Biochemist: The target is the KOW domain-containing protein from Marinimicrobia bacterium.

Target sequence: MEQNNEKWIAVYTKPRHEKTVEKELQQKGFEVYLPLLRERRNWSDRKKWVEFPLFRSYVFVRIKLKNTLFVLQTIGVVRVVKFGEEAAIVNNDHIRAIKLMIEGGYSPKAMDYFVEGDPVEVKDGPLKGLVGEVVRLDNHDRLVVRVDAIQHSISVQIDRAFLKPA

Starting minibinder: GFPRVTVDELIAELEENPNSYSEYVDLEAGDGRIYLAAIDYDEFDGTYAVSLSSPDDDEDFQSNYQEMTLDELIALLEEYQ

Folding the sequences together gives this model.
Amino acid sequence: MEQNNEKWIAVYTKPRHEKTVEKELQQKGFEVYLPLLRERRNWSDRKKWVEFPLFRSYVFVRIKLKNTLFVLQTIGVVRVVKFGEEAAIVNNDHIRAIKLMIEGGYSPKAMDYFVEGDPVEVKDGPLKGLVGEVVRLDNHDRLVVRVDAIQHSISVQIDRAFLKPA
Amino acid sequence: GFPRVTVDELIAELEENPNSYSEYVDLEAGDGRIYLAAIDYDEFDGTYAVSLSSPDDDEDFQSNYQEMTLDELIALLEEYQ
Repeated sequence: MEQNNEKWIAVYTKPRHEKTVEKELQQKGFEVYLPLLRERRNWSDRKKWVEFPLFRSYVFVRIKLKNTLFVLQTIGVVRVVKFGEEAAIVNNDHIRAIKLMIEGGYSPKAMDYFVEGDPVEVKDGPLKGLVGEVVRLDNHDRLVVRVDAIQHSISVQIDRAFLKPA
Repeated sequence: GFPRVTVDELIAELEENPNSYSEYVDLEAGDGRIYLAAIDYDEFDGTYAVSLSSPDDDEDFQSNYQEMTLDELIALLEEYQ
């Protein structure tokens, strides 16, 4: 049973410090999520996987909000993302969705926060229950989820047959 | 994939947008080799975090970077013209 008083928040890091911050926060005992994408690079006689953050300079951490000071004291952390005076809470369903999108082979993309689409809910498949918007891009339908705390969106290609109006 | 740029194009972009450039690009060197370049401006230090990956690198691209000034970055890129 999860504790009800822990929340996901977003941590803004110095450039290229995302993995350092993840490691340091994990060593402090926090649950941390750094979404990483992999891209295959083909040189003439070699193939190599390159790993990079889906959201540059952002790491998600699950904490009791009273413990924010320990996060701020971590090397590489610039700030905790806030709306006004309070930490911006990241929707747990969004964390779950990002993990499924990356691990499930959906080929997710970061995109502009302000892309508008039709409100939908996923009615079938691994993303069932996820609420977002559908847009048509490059002749494909994409499910878009807005992550307010970091002012970014993530999208995946999806068949409209899995969607219903929200 | 990342945008493909020549060394001259990247230098021009850096000079036009000093102190704000942050991109991952496929950098075409003068010898025709393609490098993965990650350039991130650090507004807090006034420097760039720079990775330039070649086909022979085994290092984690994201963690293997050098901090440098704009002038140092341009000088580095000029070696690849």

All structures and binding outcomes here are computed estimates, and none has been measured.

Does Ile34Val/Phe44Ile/Ser54Ile raise binding?

Structural biologist: It doesn't; predicted binding drops sharply, and no reliable complex emerges. In the starting design, binder Phe44 rests against target Val78, while the other two positions only graze the target. Losing that ring may be the cost, but the changes aren't separated.

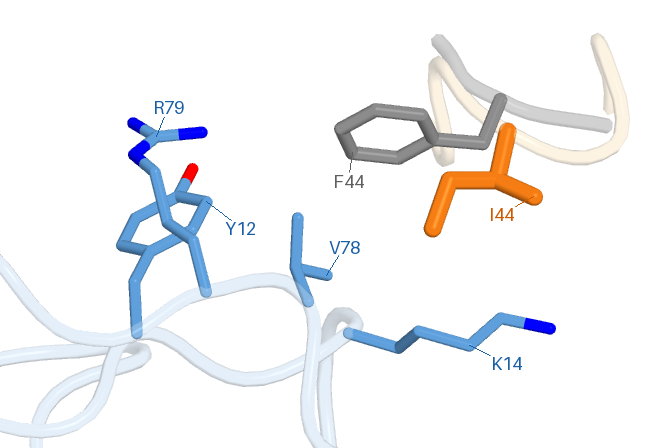
Phe44Ile on the earlier pose near target Tyr12, Val78 and Arg79, with the old side chain gray, the new one orange and target residues blue. Throughout, dashed lines are the polar contacts of just the one model drawn; the text counts only contacts that most of the models share.

Biochemist: Is the Ala38Gly mutant a stronger or weaker binder than the running best?

Structural biologist: Stronger, by prediction, so it becomes the running best. This strand position keeps its backbone hydrogen bond to target Arg16. Binder Tyr24 now meets that arginine too, and binder Pro55 and Asp57 gain bonds to target Arg46 and Lys48. Removing the methyl may let the partners settle closer.

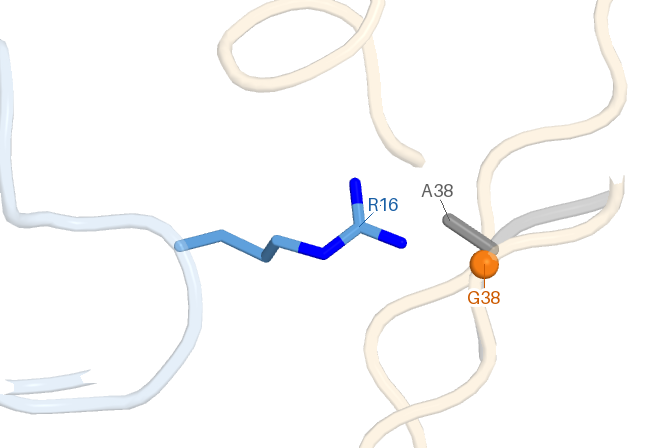
Ala38Gly beside target Arg16.

Biochemist: Good or bad for binding: Glu23Arg/Asp56Asn/Asp58Trp?

Structural biologist: Very bad in the prediction, which can't place the binder reliably. Three acidic side chains go, including binder Asp58, a loop residue paired with target Arg46. Shedding negative charge probably suits this basic surface poorly.

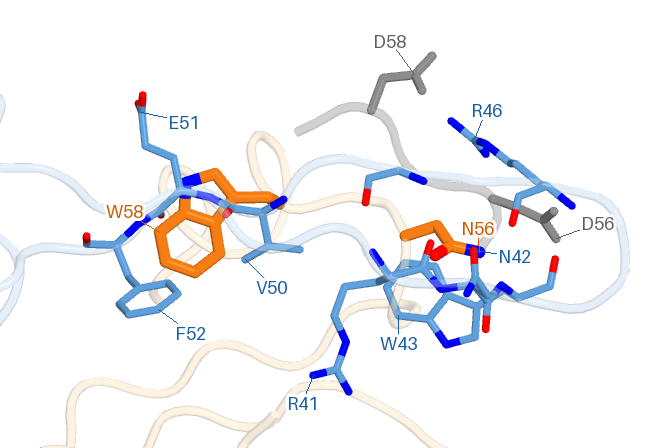
Asp58Trp and Asp56Asn on the earlier pose, near target Arg41, Arg46 and Lys48.

Biochemist: How does Tyr24Trp/Pro55Lys bind compared with the running best?

Structural biologist: Far more weakly, as modelled, with no convincing arrangement. Binder Tyr24 normally lies against target Arg16 and Arg56, and binder Pro55 against target Trp43. A larger ring might not fit, and lysine brings flexibility and positive charge to a loop near target Arg46.

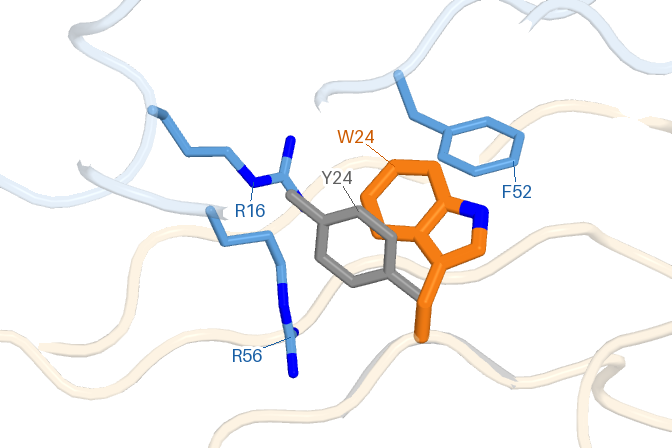
Tyr24Trp on the earlier pose, beside target Arg16, Phe52 and Arg56.

Biochemist: Does Gly1Glu/Asp40Lys raise binding?

Structural biologist: No, it greatly lowers predicted binding and leaves the pose uncertain. Binder Asp40, on a strand, forms salt bridges with target Arg16 and Arg56, so lysine there probably turns attraction into repulsion. Replacing binder Gly1, whose backbone bonds to target Glu39, may also matter.

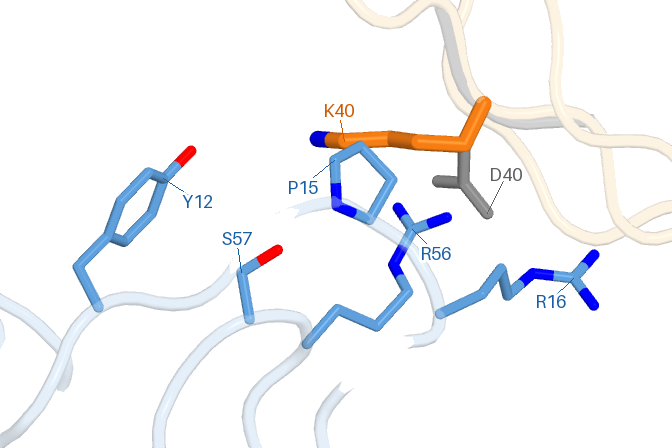
Asp40Lys on the earlier pose, near target Pro15, Arg16 and Arg56.

Biochemist: Is Tyr24Leu/Asp42Trp/Ser51Glu/Asp57Trp stronger or weaker than the running best?

Structural biologist: Weaker, by prediction. Binder Trp42 covers target Lys14, Pro15 and Val78, Glu51 pairs with target Arg16, and Leu24 touches target Phe52. But the two aspartates' salt bridges to target Lys14 and Lys48 go, as does the tyrosine's hydrogen bond to target Arg16. The gains apparently don't compensate.

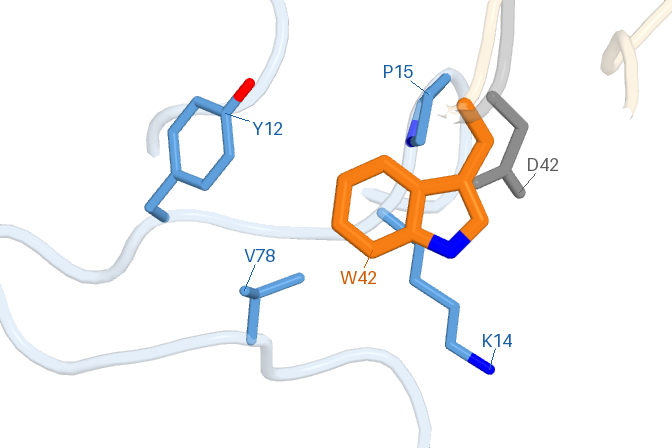
Asp42Trp beside target Lys14, Pro15 and Val78.

Biochemist: Is Ile34Val/Pro55Val good or bad for binding?

Structural biologist: Bad, as computed, and the binder sits differently. Both original residues contact target Trp43, whereas neither valine holds a steady contact. The proline may help shape its loop for that tryptophan.

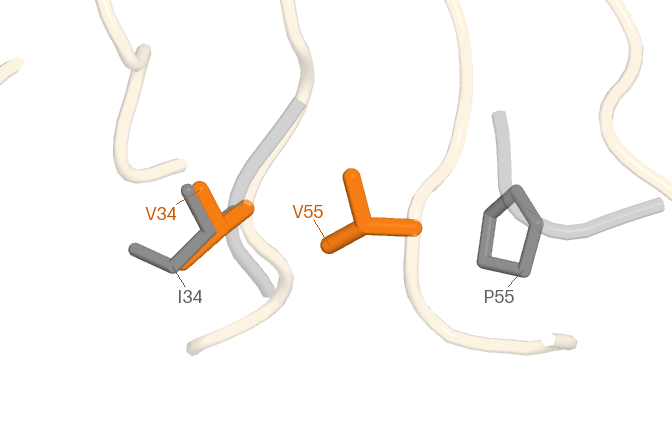
Pro55Val and Ile34Val, with the old binder laid onto the new pose.

Biochemist: Describe how Ser53Gln/Ser54Tyr/Gln62Met binds compared with the running best.

Structural biologist: It is predicted to bind more tightly, and all three changes carry forward. Binder Gln62 reaches from a loop to target Glu18 and Pro53. Methionine gives up the hydrogen bond to Glu18 but nestles against both, plus target Lys19, Leu36, Glu51 and Phe52. Filling that partly hydrophobic patch is a plausible gain, since the other two new residues make little contact, though no mutant isolates it.

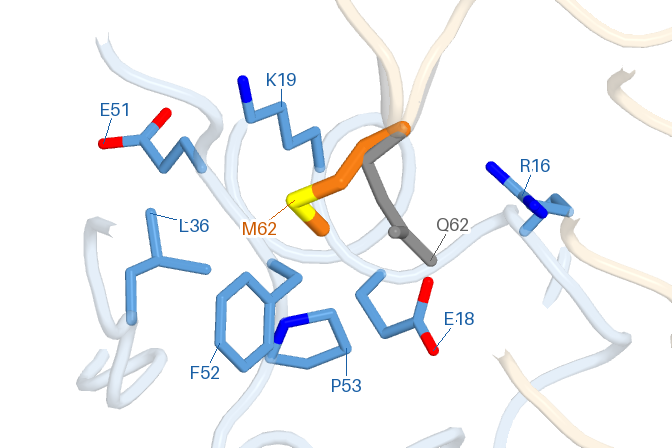
Gln62Met among target Glu18, Leu36, Phe52 and Pro53.

Biochemist: Does Glu13Lys/Ser20Thr/Asp26Trp/Ser51Ala raise binding?

Structural biologist: It does in the prediction, and all four join the running best. Strand position 26 trades a salt bridge with target Arg41 for packing against both Arg41 and Trp43, whose flat groups suit an indole ring. Binder Phe2 also gains contacts with target Glu39 and Val50. The other changed positions have little or no contact, so tryptophan is the likeliest contributor, although unproven.

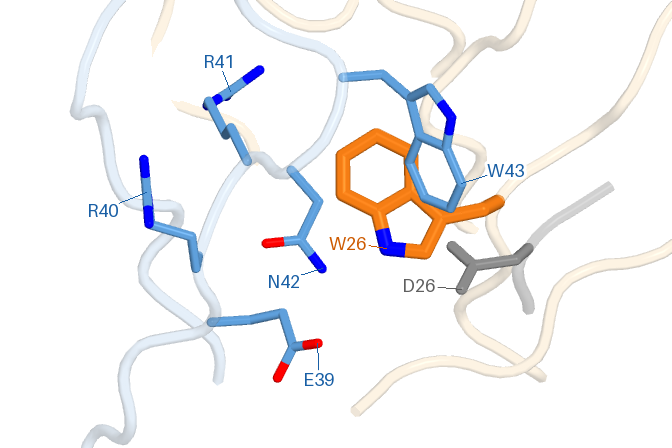
Asp26Trp beside target Arg41 and Trp43.

Biochemist: Stronger or weaker with Tyr24Leu/Leu36Val/Asp56Thr/Phe61Arg?

Structural biologist: Much weaker, as modelled, without a dependable pose. Binder Leu36 and Phe61 both lean on target Val50, and binder Tyr24 on target Phe52, Pro53 and Arg56. Smaller side chains and an added positive charge probably undo this largely nonpolar packing.

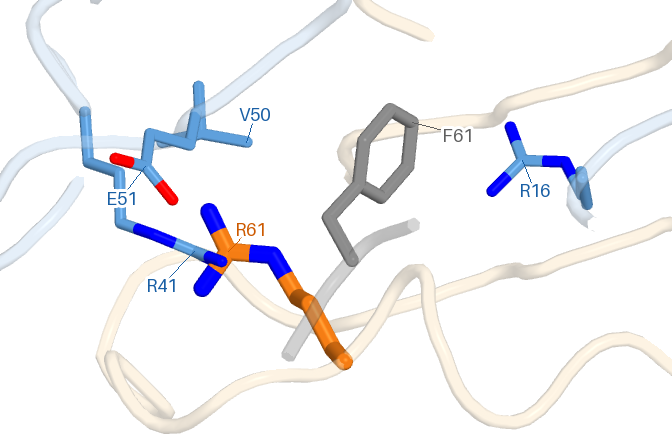
Phe61Arg on the earlier pose, near target Arg16, Arg41 and Val50.

Biochemist: Good or bad for binding: Phe44Tyr?

Structural biologist: Very bad, by prediction. The loop's ring still touches target Val78, and it adds contact with target Tyr12 and a hydrogen bond to target Arg79. Elsewhere, binder Gln53 and Tyr54 lose bonds to target Arg41, and binder Phe2 leaves target Val50. The local contacts don't explain the drop; accommodating the hydroxyl may shift the whole binder.

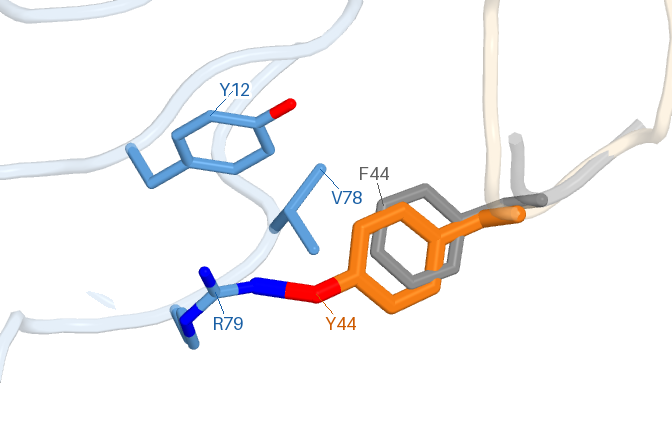
Phe44Tyr beside target Tyr12, Val78 and Arg79.

Biochemist: How does Trp26Asp/Met62Tyr compare with the running best?

Structural biologist: It is expected to bind far more weakly. Binder Asp26 recovers its salt bridge to target Arg41 but gives up the packing on target Trp43. Binder Tyr62 hydrogen-bonds to target Glu18 but misses target Lys19, Leu36 and Glu51. Together they suggest that packing is worth more here than polar bonds.

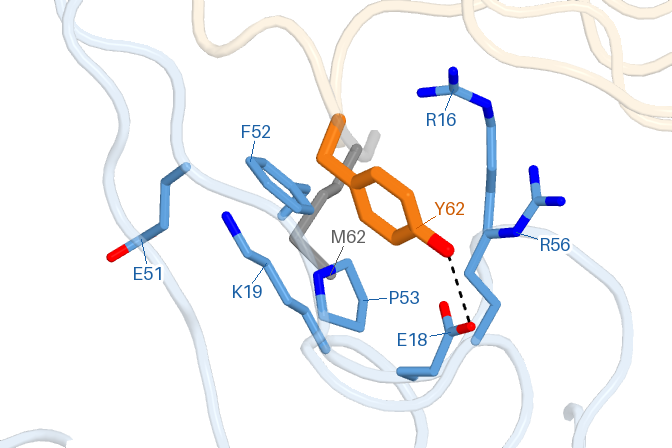
Met62Tyr among target Arg16, Glu18, Phe52 and Pro53.

Biochemist: Does Tyr80Lys raise binding?

Structural biologist: It doesn't; predicted binding falls. Neither residue at this helix position steadily touches the target, so direct contacts offer no explanation. Binder Phe2 and Asp56 lose packing on target Val50 and Ser44, perhaps through an effect on the binder's fold.

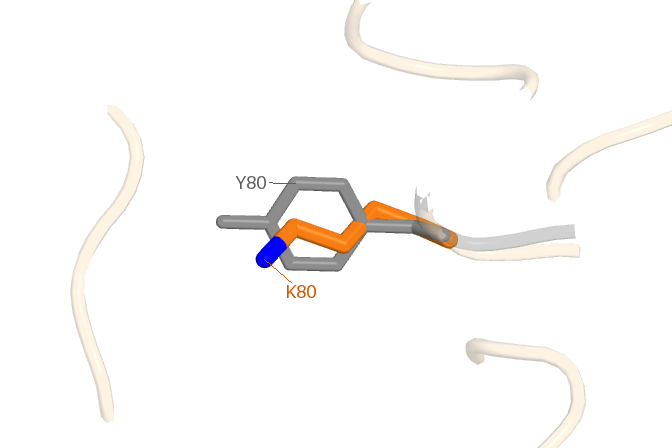
Tyr80Lys, with no target residue close enough to draw.

Biochemist: Is Ile39Val/Asp58Ser/Phe61Asp a stronger or weaker binder?

Structural biologist: Far weaker, as computed, and no trustworthy complex forms. Binder Asp58 normally bridges target Arg46 and Lys48, and binder Phe61 covers target Val50, while Ile39 hardly reaches the target. Either loop loss could hurt, and moving the negative charge to position 61 apparently doesn't compensate.

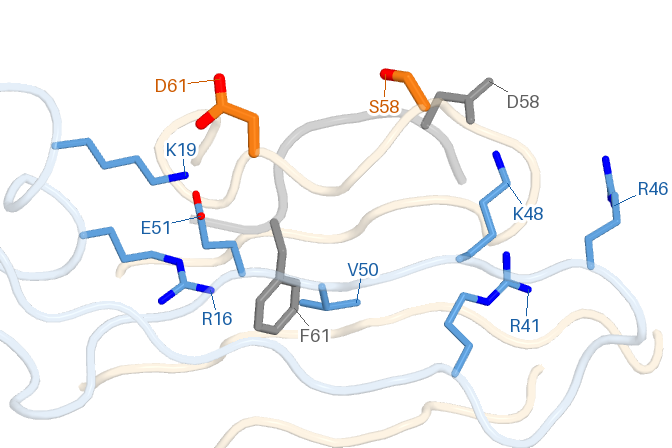
Phe61Asp and Asp58Ser near target Arg46, Lys48 and Val50.

Biochemist: Good or bad: Arg4Lys/Ala49Leu/Asp56Tyr?

Structural biologist: Very bad for predicted binding, with the pose unresolved. In the running best, binder Arg4 lies on target Trp43, Ala49 against target Arg16, and Asp56 against target Ser44. Extra bulk at the last two positions may crowd the interface.

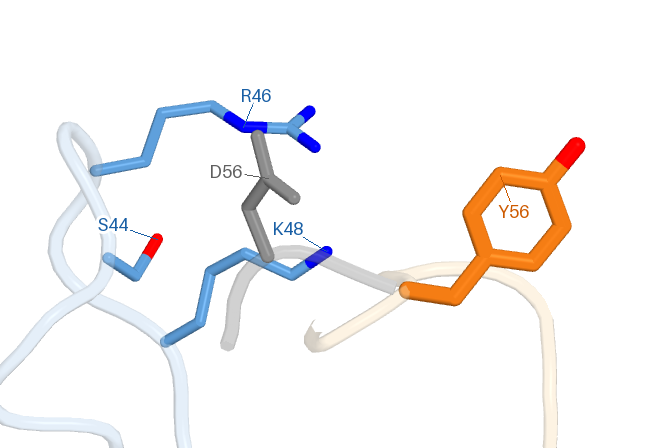
Asp56Tyr on the earlier pose, near target Ser44, Arg46 and Lys48.

Biochemist: Describe how Leu70Phe binds compared with the running best.

Structural biologist: About equally well in the prediction, so it isn't kept. This helix position makes no steady target contact with either side chain, and the contacts gained and lost elsewhere seem to balance.

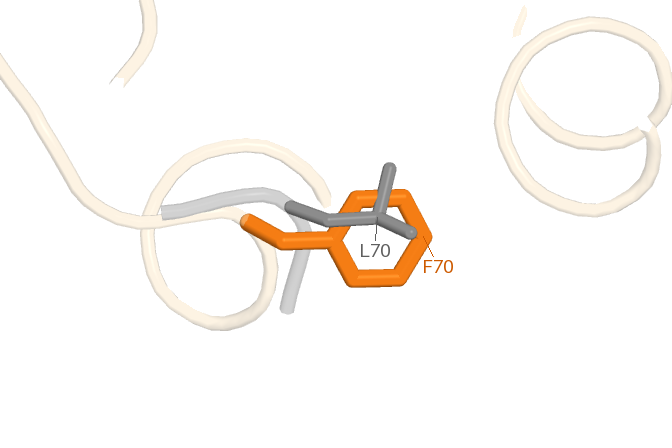
Leu70Phe, with no target residue close enough to draw.

Biochemist: Does Ser63Thr/Leu70Phe raise binding?

Structural biologist: It does, by prediction, and becomes the running best. Binder Ser63, in a loop, only brushes target Lys19, whereas threonine packs against it, plausibly through its extra methyl. Binder Asp60 also no longer sits close to the like-charged target Glu51. Since Leu70Phe alone is neutral, Ser63Thr probably supplies the gain.

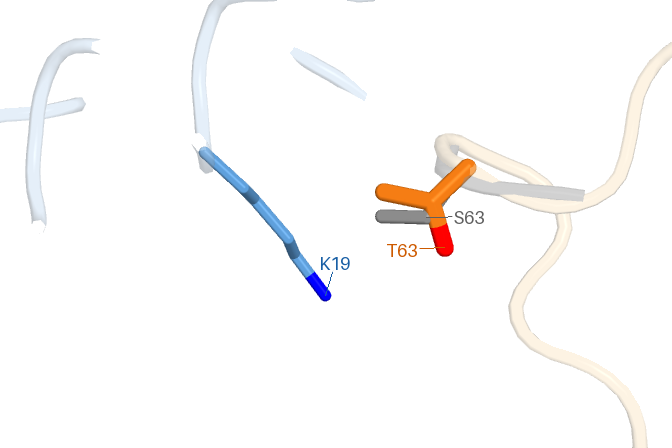
Ser63Thr beside target Lys19.

Biochemist: Which design is best overall?

Structural biologist: That one, which is predicted to bind far better than the start, with a confidently modelled interface. It carries Glu13Lys/Ser20Thr/Asp26Trp/Ala38Gly/Ser51Ala/Ser53Gln/Ser54Tyr/Gln62Met/Ser63Thr/Leu70Phe.

Its sequence: GFPRVTVDELIAKLEENPNTYSEYVWLEAGDGRIYLAGIDYDEFDGTYAVALQYPDDDEDFMTNYQEMTFDELIALLEEYQ

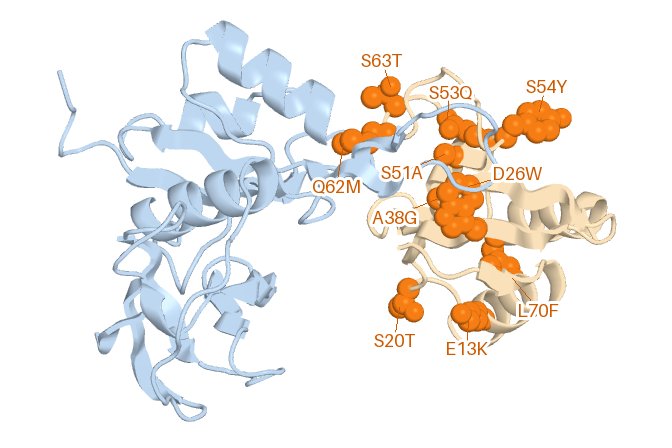
The final complex, with the target pale blue, the binder pale orange and side chains that differ from the start as orange spheres.

Biochemist: What does this target want from a binder?

Structural biologist: The predictions favor acidic residues facing its basic ones: binder Asp40 at target Arg16, Asp45 at target Lys14, Asp58 at target Arg46 and Lys48, and Asp60 at target Lys19.

They also favor well-fitted nonpolar packing. Binder Trp26 and Pro55 meet target Trp43; binder Phe2, Leu36 and Phe61 surround target Val50; and binder Tyr24 and Met62 cover target Phe52 and Pro53. Glycine is preferred to alanine at binder position 38, phenylalanine to tyrosine at 44, and probably threonine to serine at 63.

They argue against removing or reversing the charge at binder positions 40 and 58, putting a charge at 61, replacing Pro55, or adding bulk at 49 and 56, though those warnings come from combined changes. Binder Tyr80 is worth keeping even without a target contact, and a new hydrogen bond or salt bridge doesn't guarantee better predicted binding.